# Antibody replacements at the surface of a response regulator receiver domain

The target is a response regulator receiver domain-containing protein from Cyclobacterium.

Target sequence: MEKRIFDLGGKKLLIVDDDPVVRLLLKITLTSWKNTLFEVAADGAAALKRVATTGYDLILMDLQMPVLDGFETARAIRSGQVGISNQNIPIIAISADLSEGAKAKCLHLGIDEFLLKPLDTTTLYGSIQFQLGDRLRPGNLG

Starting antibody Fv, numbered sequentially along each chain: VH: QITLKESGPTLVKPTQTLTLTCTFSGFPLNGRALQISWIRQPPGKALEWLASITRRDRVIYNPSLKSRLTVTKDTSKNQVVLTMTNMDPVDTATYYCARTTIFGFDYWGQGTLVTVSS VL: DIQMTQSPSSLSTSVGDRVTITCRASQDINKYLAWYQQKPGKAPKLLIYDASNLQSGVASRFSGSGSGTDFTFTISSLQPEDVATYFCQQGKNMPLTFGQGTKLEIK

Structure prediction before any mutation:
Amino acid sequence: MEKRIFDLGGKKLLIVDDDPVVRLLLKITLTSWKNTLFEVAADGAAALKRVATTGYDLILMDLQMPVLDGFETARAIRSGQVGISNQNIPIIAISADLSEGAKAKCLHLGIDEFLLKPLDTTTLYGSIQFQLGDRLRPGNLG
Amino acid sequence: QITLKESGPTLVKPTQTLTLTCTFSGFPLNGRALQISWIRQPPGKALEWLASITRRDRVIYNPSLKSRLTVTKDTSKNQVVLTMTNMDPVDTATYYCARTTIFGFDYWGQGTLVTVSS
Amino acid sequence: DIQMTQSPSSLSTSVGDRVTITCRASQDINKYLAWYQQKPGKAPKLLIYDASNLQSGVASRFSGSGSGTDFTFTISSLQPEDVATYFCQQGKNMPLTFGQGTKLEIK
Repeated sequence: MEKRIFDLGGKKLLIVDDDPVVRLLLKITLTSWKNTLFEVAADGAAALKRVATTGYDLILMDLQMPVLDGFETARAIRSGQVGISNQNIPIIAISADLSEGAKAKCLHLGIDEFLLKPLDTTTLYGSIQFQLGDRLRPGNLG
Repeated sequence: QITLKESGPTLVKPTQTLTLTCTFSGFPLNGRALQISWIRQPPGKALEWLASITRRDRVIYNPSLKSRLTVTKDTSKNQVVLTMTNMDPVDTATYYCARTTIFGFDYWGQGTLVTVSS
Repeated sequence: DIQMTQSPSSLSTSVGDRVTITCRASQDINKYLAWYQQKPGKAPKLLIYDASNLQSGVASRFSGSGSGTDFTFTISSLQPEDVATYFCQQGKNMPLTFGQGTKLEIK
């Protein structure tokens, strides 16, 4: 096993991906991290329902999903549709393909970072830590 | 009250570099979450989106112009700066900065006409 | 790139008339369309977003409808202050693109 200790200090993540294999892999990975809470959703619609009722510190989100894709899900969050207090949650997009056009669309929609599948654990931790690191969610300040 | 204002030269010679400044005020959090776009309108023609600076100061460029454009933000001065290289008479237009939302451009500066001629 | 085509290019009608302007996208843009009003020498003003939602502070005589590729903008009863150029803008994909506009005049 990797000797490195990954620790998110009690932060809570939402993982949104329609692939049960990807969800299982991420569950195994995040369970090995210290002080790390997470929940899963199988599509964008389920993700929005969870965001509306639970405070998450960061969302890991696949872009291509049935029912409601990752672009539409990000748009709903950023518009305040699921609460003004959730409007600025950091979102990391996960994709098998990150064309320049897809990246531009994501940035326009307020997605904060992109990760290419398959996910590397060290890269995943670094990206999450960067998005959580020196930043406070606006709701924490007032 | 939210304000946006474009400033810079009104006359530029072909091949020169244009630098325009958008000065903003009245935005919460010192504009940290503010998204600003540069948009131009040639006389009598359609508007053309040039670039956006988005949350966390990432920049998106129109692919047709990306090699000529640079956008930077200086939050301490409340400014977003557009630089456009190798100006040509076809670049004659009114240049606007506008607040960008996922719904569209809901607040615009007054615009500045830039004429490119010898 | 998504091209936006407006019809008609110009229109001349009387005060009190119903005005209809259309906008067609070269690809499906869902409902992600905005309508703007631009008076001579002025910056555009956002009137309608997401095809049908009225921007705050905009008169109720303005409305929009449509989804996919075909969109309609309506002024229910034309007023003298509505003389302007109107144009649509798609927000589905980058680059963001605008229609060429419809110039509206009073007879």

All structures and binding changes described here are computed predictions, not measurements.

## The contacts around target Glu72 and Asp112

What is the expected affinity change for heavy-chain T100L + light-chain N30G + light-chain Y32H?

A large decrease from the starting design, which remains the incumbent, or best design so far. Light-chain Tyr32 hydrogen-bonds to target Glu72 and lies against Glu72 and Arg75, while Thr100 and Asn30 only graze the target. The variant has no reliable modelled placement. A shorter histidine may miss Glu72, but any of the three replacements could be responsible.

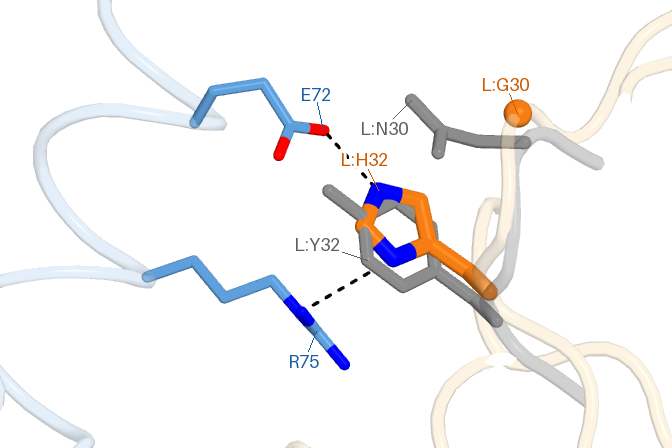
Light-chain Y32H + N30G beside target Glu72 and Arg75, with old side chains gray, new ones orange and target residues blue. Dashes in these pictures mark polar contacts in a single prediction; the discussion ignores those that don't recur across predictions.

Is heavy-chain R55F + heavy-chain R56K + light-chain Y32R predicted to bind more tightly than the incumbent?

No, far more weakly. Heavy-chain Arg55 and Arg56 both form salt bridges with target Asp112, which phenylalanine cannot do. An arginine at light-chain position 32 might also repel target Arg75, though the variant's binding geometry is too uncertain to tell.

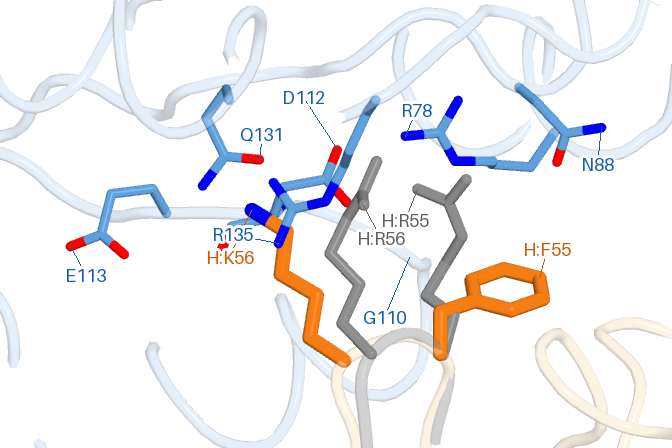
Heavy-chain R55F + R56K, overlaid on the incumbent's pose, near target Arg78, Asn88 and Asp112.

Suppose I am considering heavy-chain Q35Y + R56Q + T100Y. Is its predicted binding better or worse?

Much worse. Glutamine removes the charge that pairs heavy-chain Arg56 with target Asp112. Gln35 and Thr100 both skim target His108, where two bulky tyrosines might crowd the interface. No dependable complex emerges to separate these possibilities.

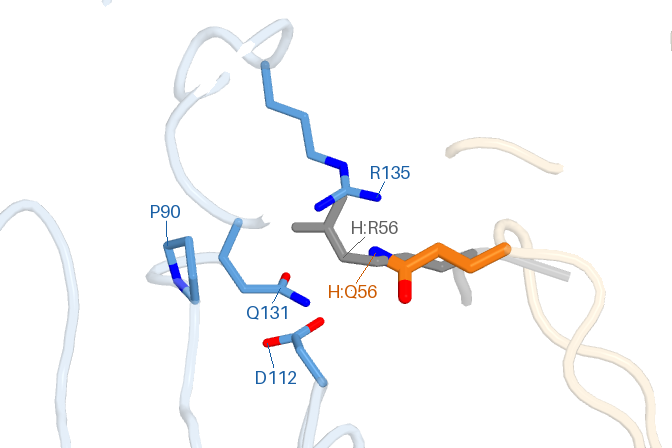
Heavy-chain R56Q, overlaid on the incumbent's pose, near target Asp112 and Arg135.

What affinity change is expected from heavy-chain R56K alone?

A large decrease, with no settled binding arrangement. Lysine keeps the positive charge, so this trial suggests that the starting interface needs arginine's reach or its broad hydrogen-bonding group to engage target Asp112.

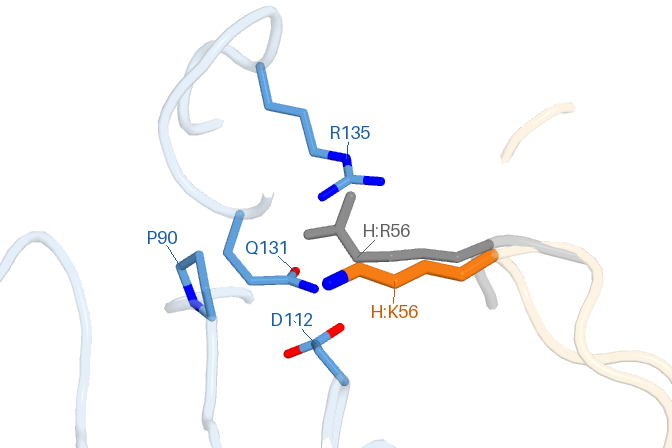
Heavy-chain R56K, overlaid on the incumbent's pose, near target Asp112 and Gln131.

Does heavy-chain R58K tighten predicted binding?

No, it weakens it greatly. Heavy-chain Arg58 rests against target Leu107 and forms a salt bridge with Glu113. Lysine may be unable to do both at once, although the variant cannot be placed well enough to show this.

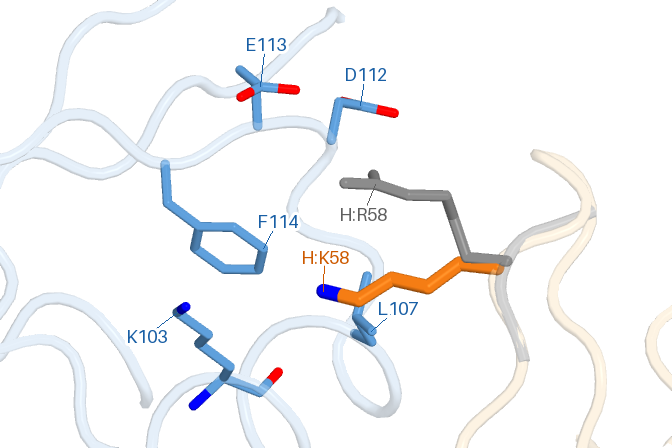
Heavy-chain R58K, overlaid on the incumbent's pose, near target Leu107 and Glu113.

If I order heavy-chain R32K + heavy-chain R55Y + light-chain L96G, should I expect better or worse binding?

Far worse, and the modelled complex is unreliable. Heavy-chain Arg32 has no steady contact to lose, but replacing Arg55 gives up a salt bridge to target Asp112. Glycine also removes the light-chain Leu96 side chain that sits against target His108, possibly leaving a gap.

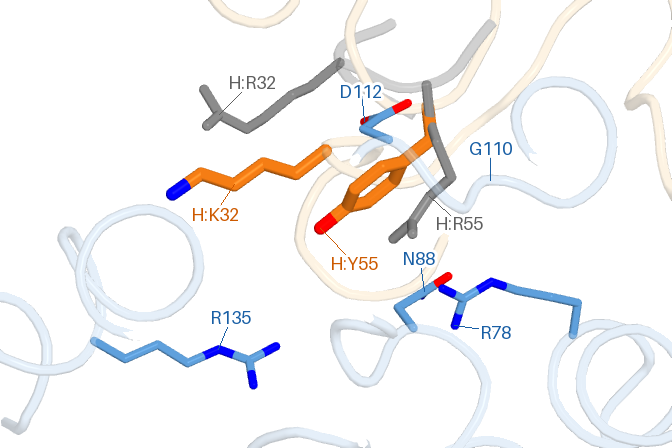
Heavy-chain R55Y + R32K near target Arg78, Asn88 and Asp112.

How is affinity expected to change with light-chain Y32F?

It falls sharply. Phenylalanine keeps the ring that covers target Glu72 and Arg75 but lacks the hydroxyl for a hydrogen bond to Glu72. So small a change leaves no trustworthy placement, which suggests that this bond is an important anchor.

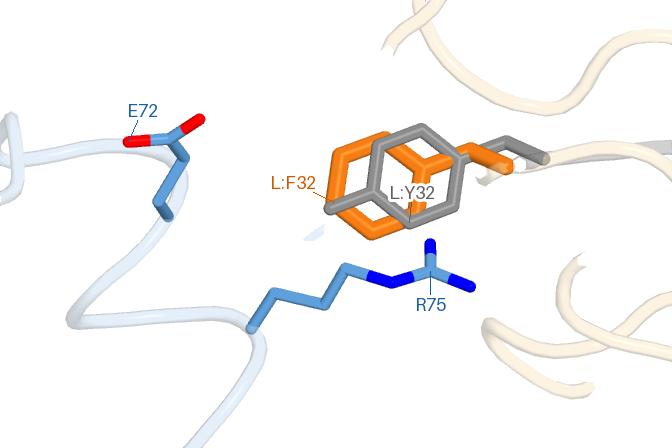
Light-chain Y32F beside target Glu72 and Arg75.

Is heavy-chain R55H + light-chain D50Q + light-chain G91T modelled as a tighter binder than the incumbent?

No, as a much weaker one. Two charge pairs are at stake: heavy-chain Arg55 with target Asp112, and light-chain Asp50 with target Arg75. Threonine also adds bulk near target His108. Without a credible structure for the variant, the loss cannot be apportioned.

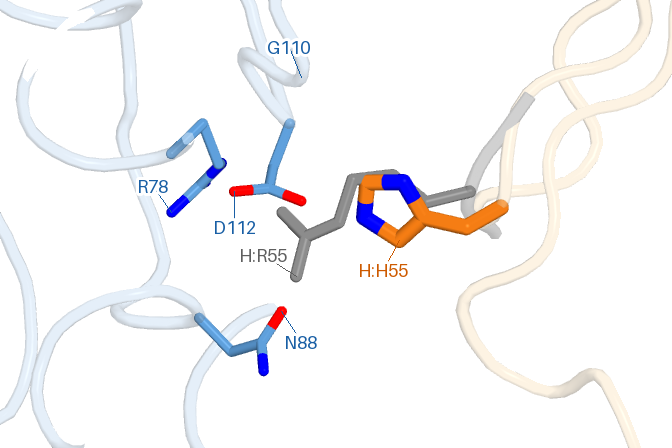
Heavy-chain R55H, overlaid on the incumbent's pose, near target Arg78, Asn88, Gly110 and Asp112.

## The heavy-chain loops over target Arg78 and Leu107

I am weighing heavy-chain R55Y + I60L + F103E. Is it predicted to bind better or worse?

Far better, and it becomes the incumbent with all three replacements. Tyr55 gives up arginine's bonds to target Asp112 and Asn88 and only brushes Asp134 and Leu136, but it also removes a positive charge near target Arg78. Leu60 meets target Ala104, Leu107 and His108 as isoleucine does, while Glu103 loses most of phenylalanine's contact with target Ser79.

The antibody also shifts. Heavy-chain Arg58 loses its salt bridge to target Glu113, and heavy-chain Arg32 gains a backbone hydrogen bond to target Asn88 and settles against Arg78 despite their like charges. The replaced residues' own contacts do not explain the gain, so the new seating may be its source.

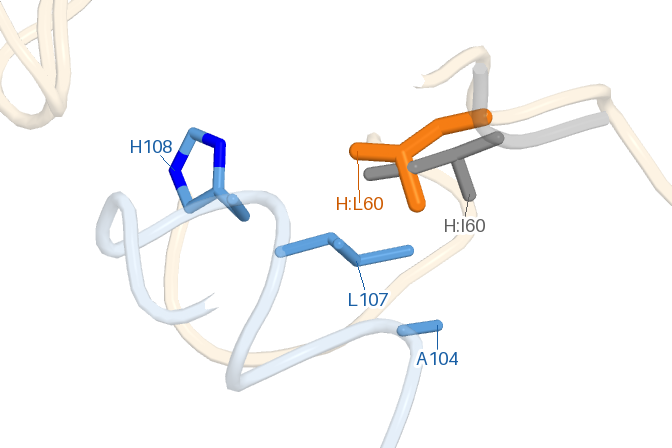
Heavy-chain I60L against target Ala104, Leu107 and His108.

What is the expected effect on affinity of heavy-chain R32K + heavy-chain I102W + light-chain K92Y?

A large decrease. In the incumbent, Arg32 lies along target Arg78, Asn88 and Pro90 and hydrogen-bonds to Asn88 and Gln131. Ile102 nestles among target Arg75, Arg78, Ser79 and Leu109, while Lys92 is marginal. Lysine may not sustain Arg32's network, and tryptophan may be too large, but the variant's contacts remain unresolved.

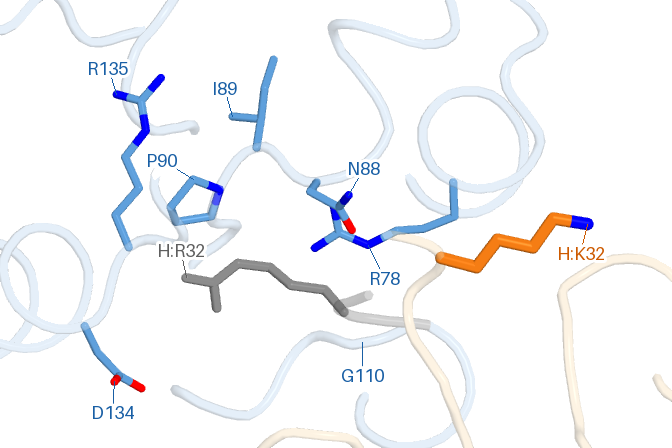
Heavy-chain R32K, overlaid on the incumbent's pose, near target Arg78, Asn88 and Pro90.

Is heavy-chain G31V + R58K + I102Q computed to hold the target more tightly?

No, much less tightly, and no clear binding mode emerges. Valine adds bulk where Gly31 passes target Asn88 and Leu136. Lysine replaces an arginine that now contacts target Leu107 and hydrogen-bonds to the Asp112 backbone, and glutamine puts a polar group into Ile102's packing site. Each could contribute.

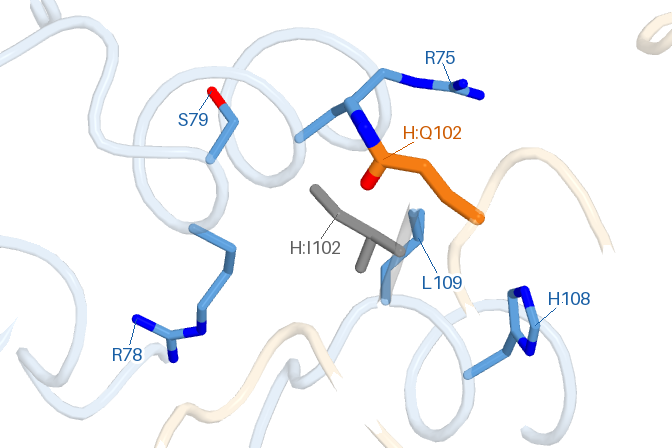
Heavy-chain I102Q among target Arg75, Arg78, Ser79 and Leu109.

If I put heavy-chain R56K into this incumbent, is predicted binding better or worse?

Neither; it is about the same, and arginine stays. Heavy-chain Arg56 now forms salt bridges with target Asp112 and Asp134 and leans on Phe130. Lysine keeps only the Asp134 bridge, while heavy-chain Ala33 picks up contact with target Gln87. A replacement that is very costly in the starting design is tolerated here, perhaps because heavy-chain Arg32 now shares the load.

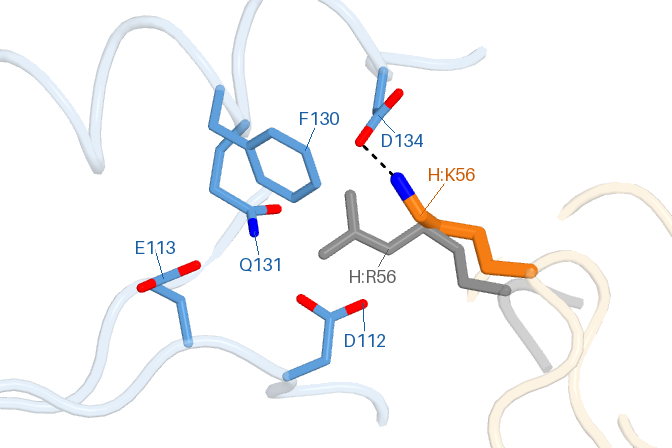
Heavy-chain R56K near target Asp112, Phe130 and Asp134.

What does heavy-chain I102T do to expected affinity?

It lowers it greatly. Threonine preserves the backbone hydrogen bond to target Arg75 but loses isoleucine's packing against Arg75, Arg78, Ser79 and Leu109. The antibody moves, breaking the heavy-chain Arg56 bridge to target Asp112 and the heavy-chain Gln35 bond to the target Leu107 backbone. Heavy-chain Arg32 trades a bond to the target backbone at Asn88 for one at Gln131. The larger, nonpolar isoleucine appears to keep the wider interface aligned.

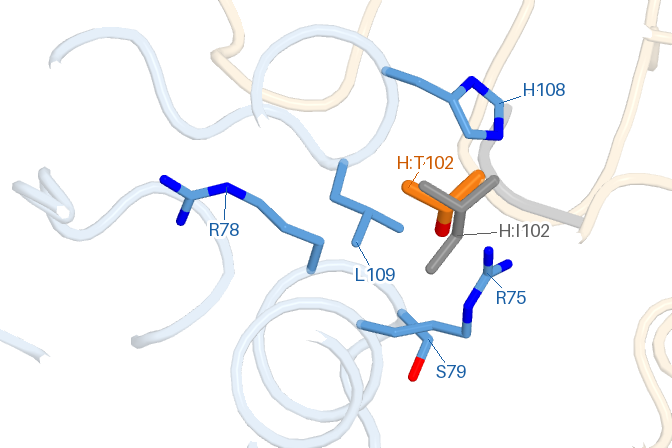
Heavy-chain I102T among target Arg75, Arg78, Ser79 and Leu109.

## Heavy-chain CDR1 and CDR2 near target His108 and Asp134

Is heavy-chain L60I predicted to bind more tightly than the incumbent?

Yes, and the restored isoleucine is carried forward. Both isomers contact target Ala104, Leu107 and His108. Nearby, heavy-chain Gln35 exchanges its bond to the target Leu107 backbone for packing and a hydrogen bond with His108. Isoleucine branches closer to the backbone, which may suit this helical surface better. The earlier gain therefore probably comes from heavy-chain R55Y, F103E or both.

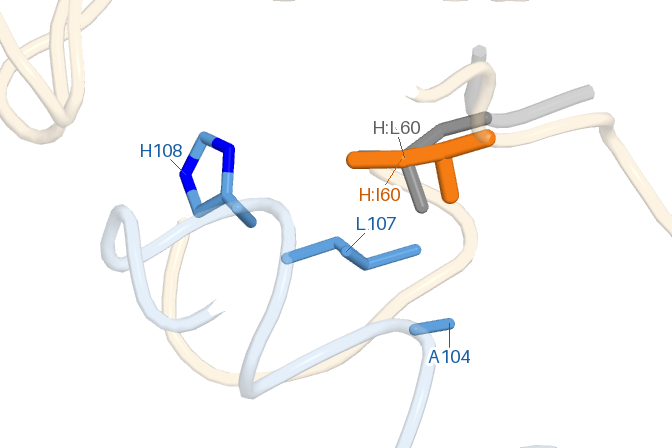
Heavy-chain L60I against target Ala104, Leu107 and His108.

With Ile60 back in the heavy chain, should I expect heavy-chain R56K to bind better or worse?

About the same, so the incumbent stands. Arginine's salt bridges to target Asp112 and Asp134 give way to glancing contacts with Asp112, Phe130 and Gln131. The contacts do not explain why this costs so little.

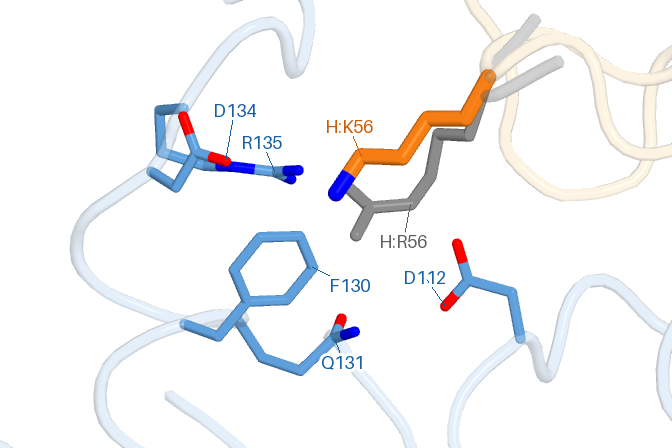
Heavy-chain R56K near target Asp112, Phe130, Gln131 and Asp134.

What is the expected affinity change for heavy-chain A33G?

None to speak of, and alanine is kept. Ala33 sits against target Arg78, whereas glycine only skims Arg78, His108 and Gly110. The methyl group seems to contribute little.

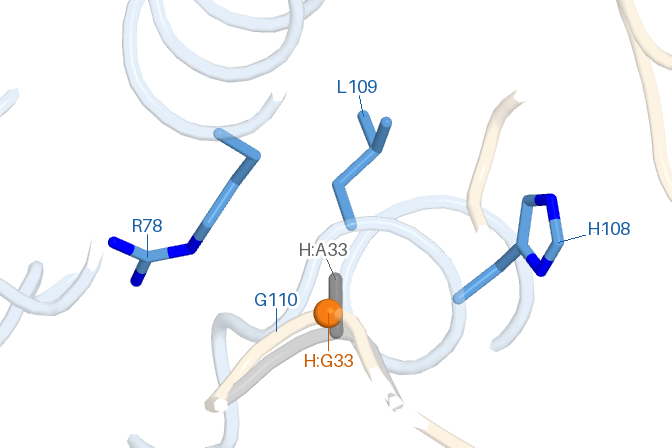
Heavy-chain A33G near target Arg78, His108 and Gly110.

## The whole interface

Which design comes out best?

It is the starting antibody with heavy-chain R55Y + F103E, which has a confidently modelled interface and is predicted to bind far better than the start.

Its sequence: VH: QITLKESGPTLVKPTQTLTLTCTFSGFPLNGRALQISWIRQPPGKALEWLASITYRDRVIYNPSLKSRLTVTKDTSKNQVVLTMTNMDPVDTATYYCARTTIEGFDYWGQGTLVTVSS VL: DIQMTQSPSSLSTSVGDRVTITCRASQDINKYLAWYQQKPGKAPKLLIYDASNLQSGVASRFSGSGSGTDFTFTISSLQPEDVATYFCQQGKNMPLTFGQGTKLEIK

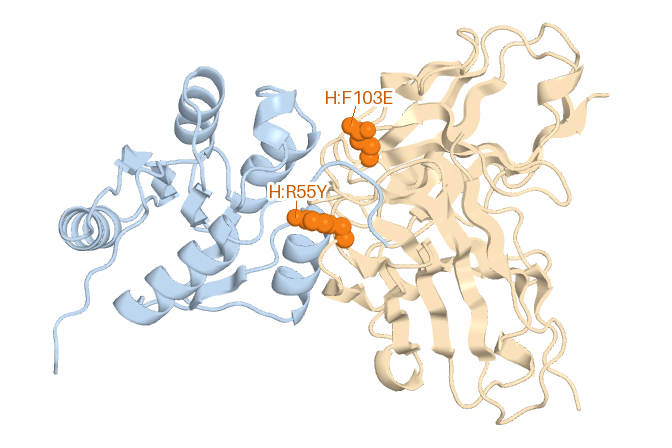
The final complex, with the target pale blue, the binder pale orange and the heavy-chain R55Y + F103E side chains as orange spheres.

What does this target want from a binder?

The predictions favor branched, nonpolar side chains on its helices: heavy-chain Ile102 among target Arg75, Arg78, Ser79 and Leu109, and heavy-chain Ile60 on Ala104, Leu107 and His108. They also favor a hydroxyl-bearing ring, light-chain Tyr32, at target Glu72, and the combination of heavy-chain Tyr55 and Glu103, whose separate effects are unknown.

Heavy-chain arginines line the polar region, with Arg32 at target Asn88 and Gln131, Arg58 at Leu107 and Asp112, and Arg56 at Asp112 and Asp134. Of these, only Arg56 is shown to tolerate lysine, and only after the antibody shifts. Heavy-chain Gln35 and light-chain Met94 and Leu96 surround target His108, though none is tested alone.

The predictions argue against threonine at heavy-chain 102, phenylalanine at light-chain 32, lysine at heavy-chain 58 and, less strongly, leucine at heavy-chain 60. Even replacements that look conservative need judging afresh whenever the antibody's seating changes.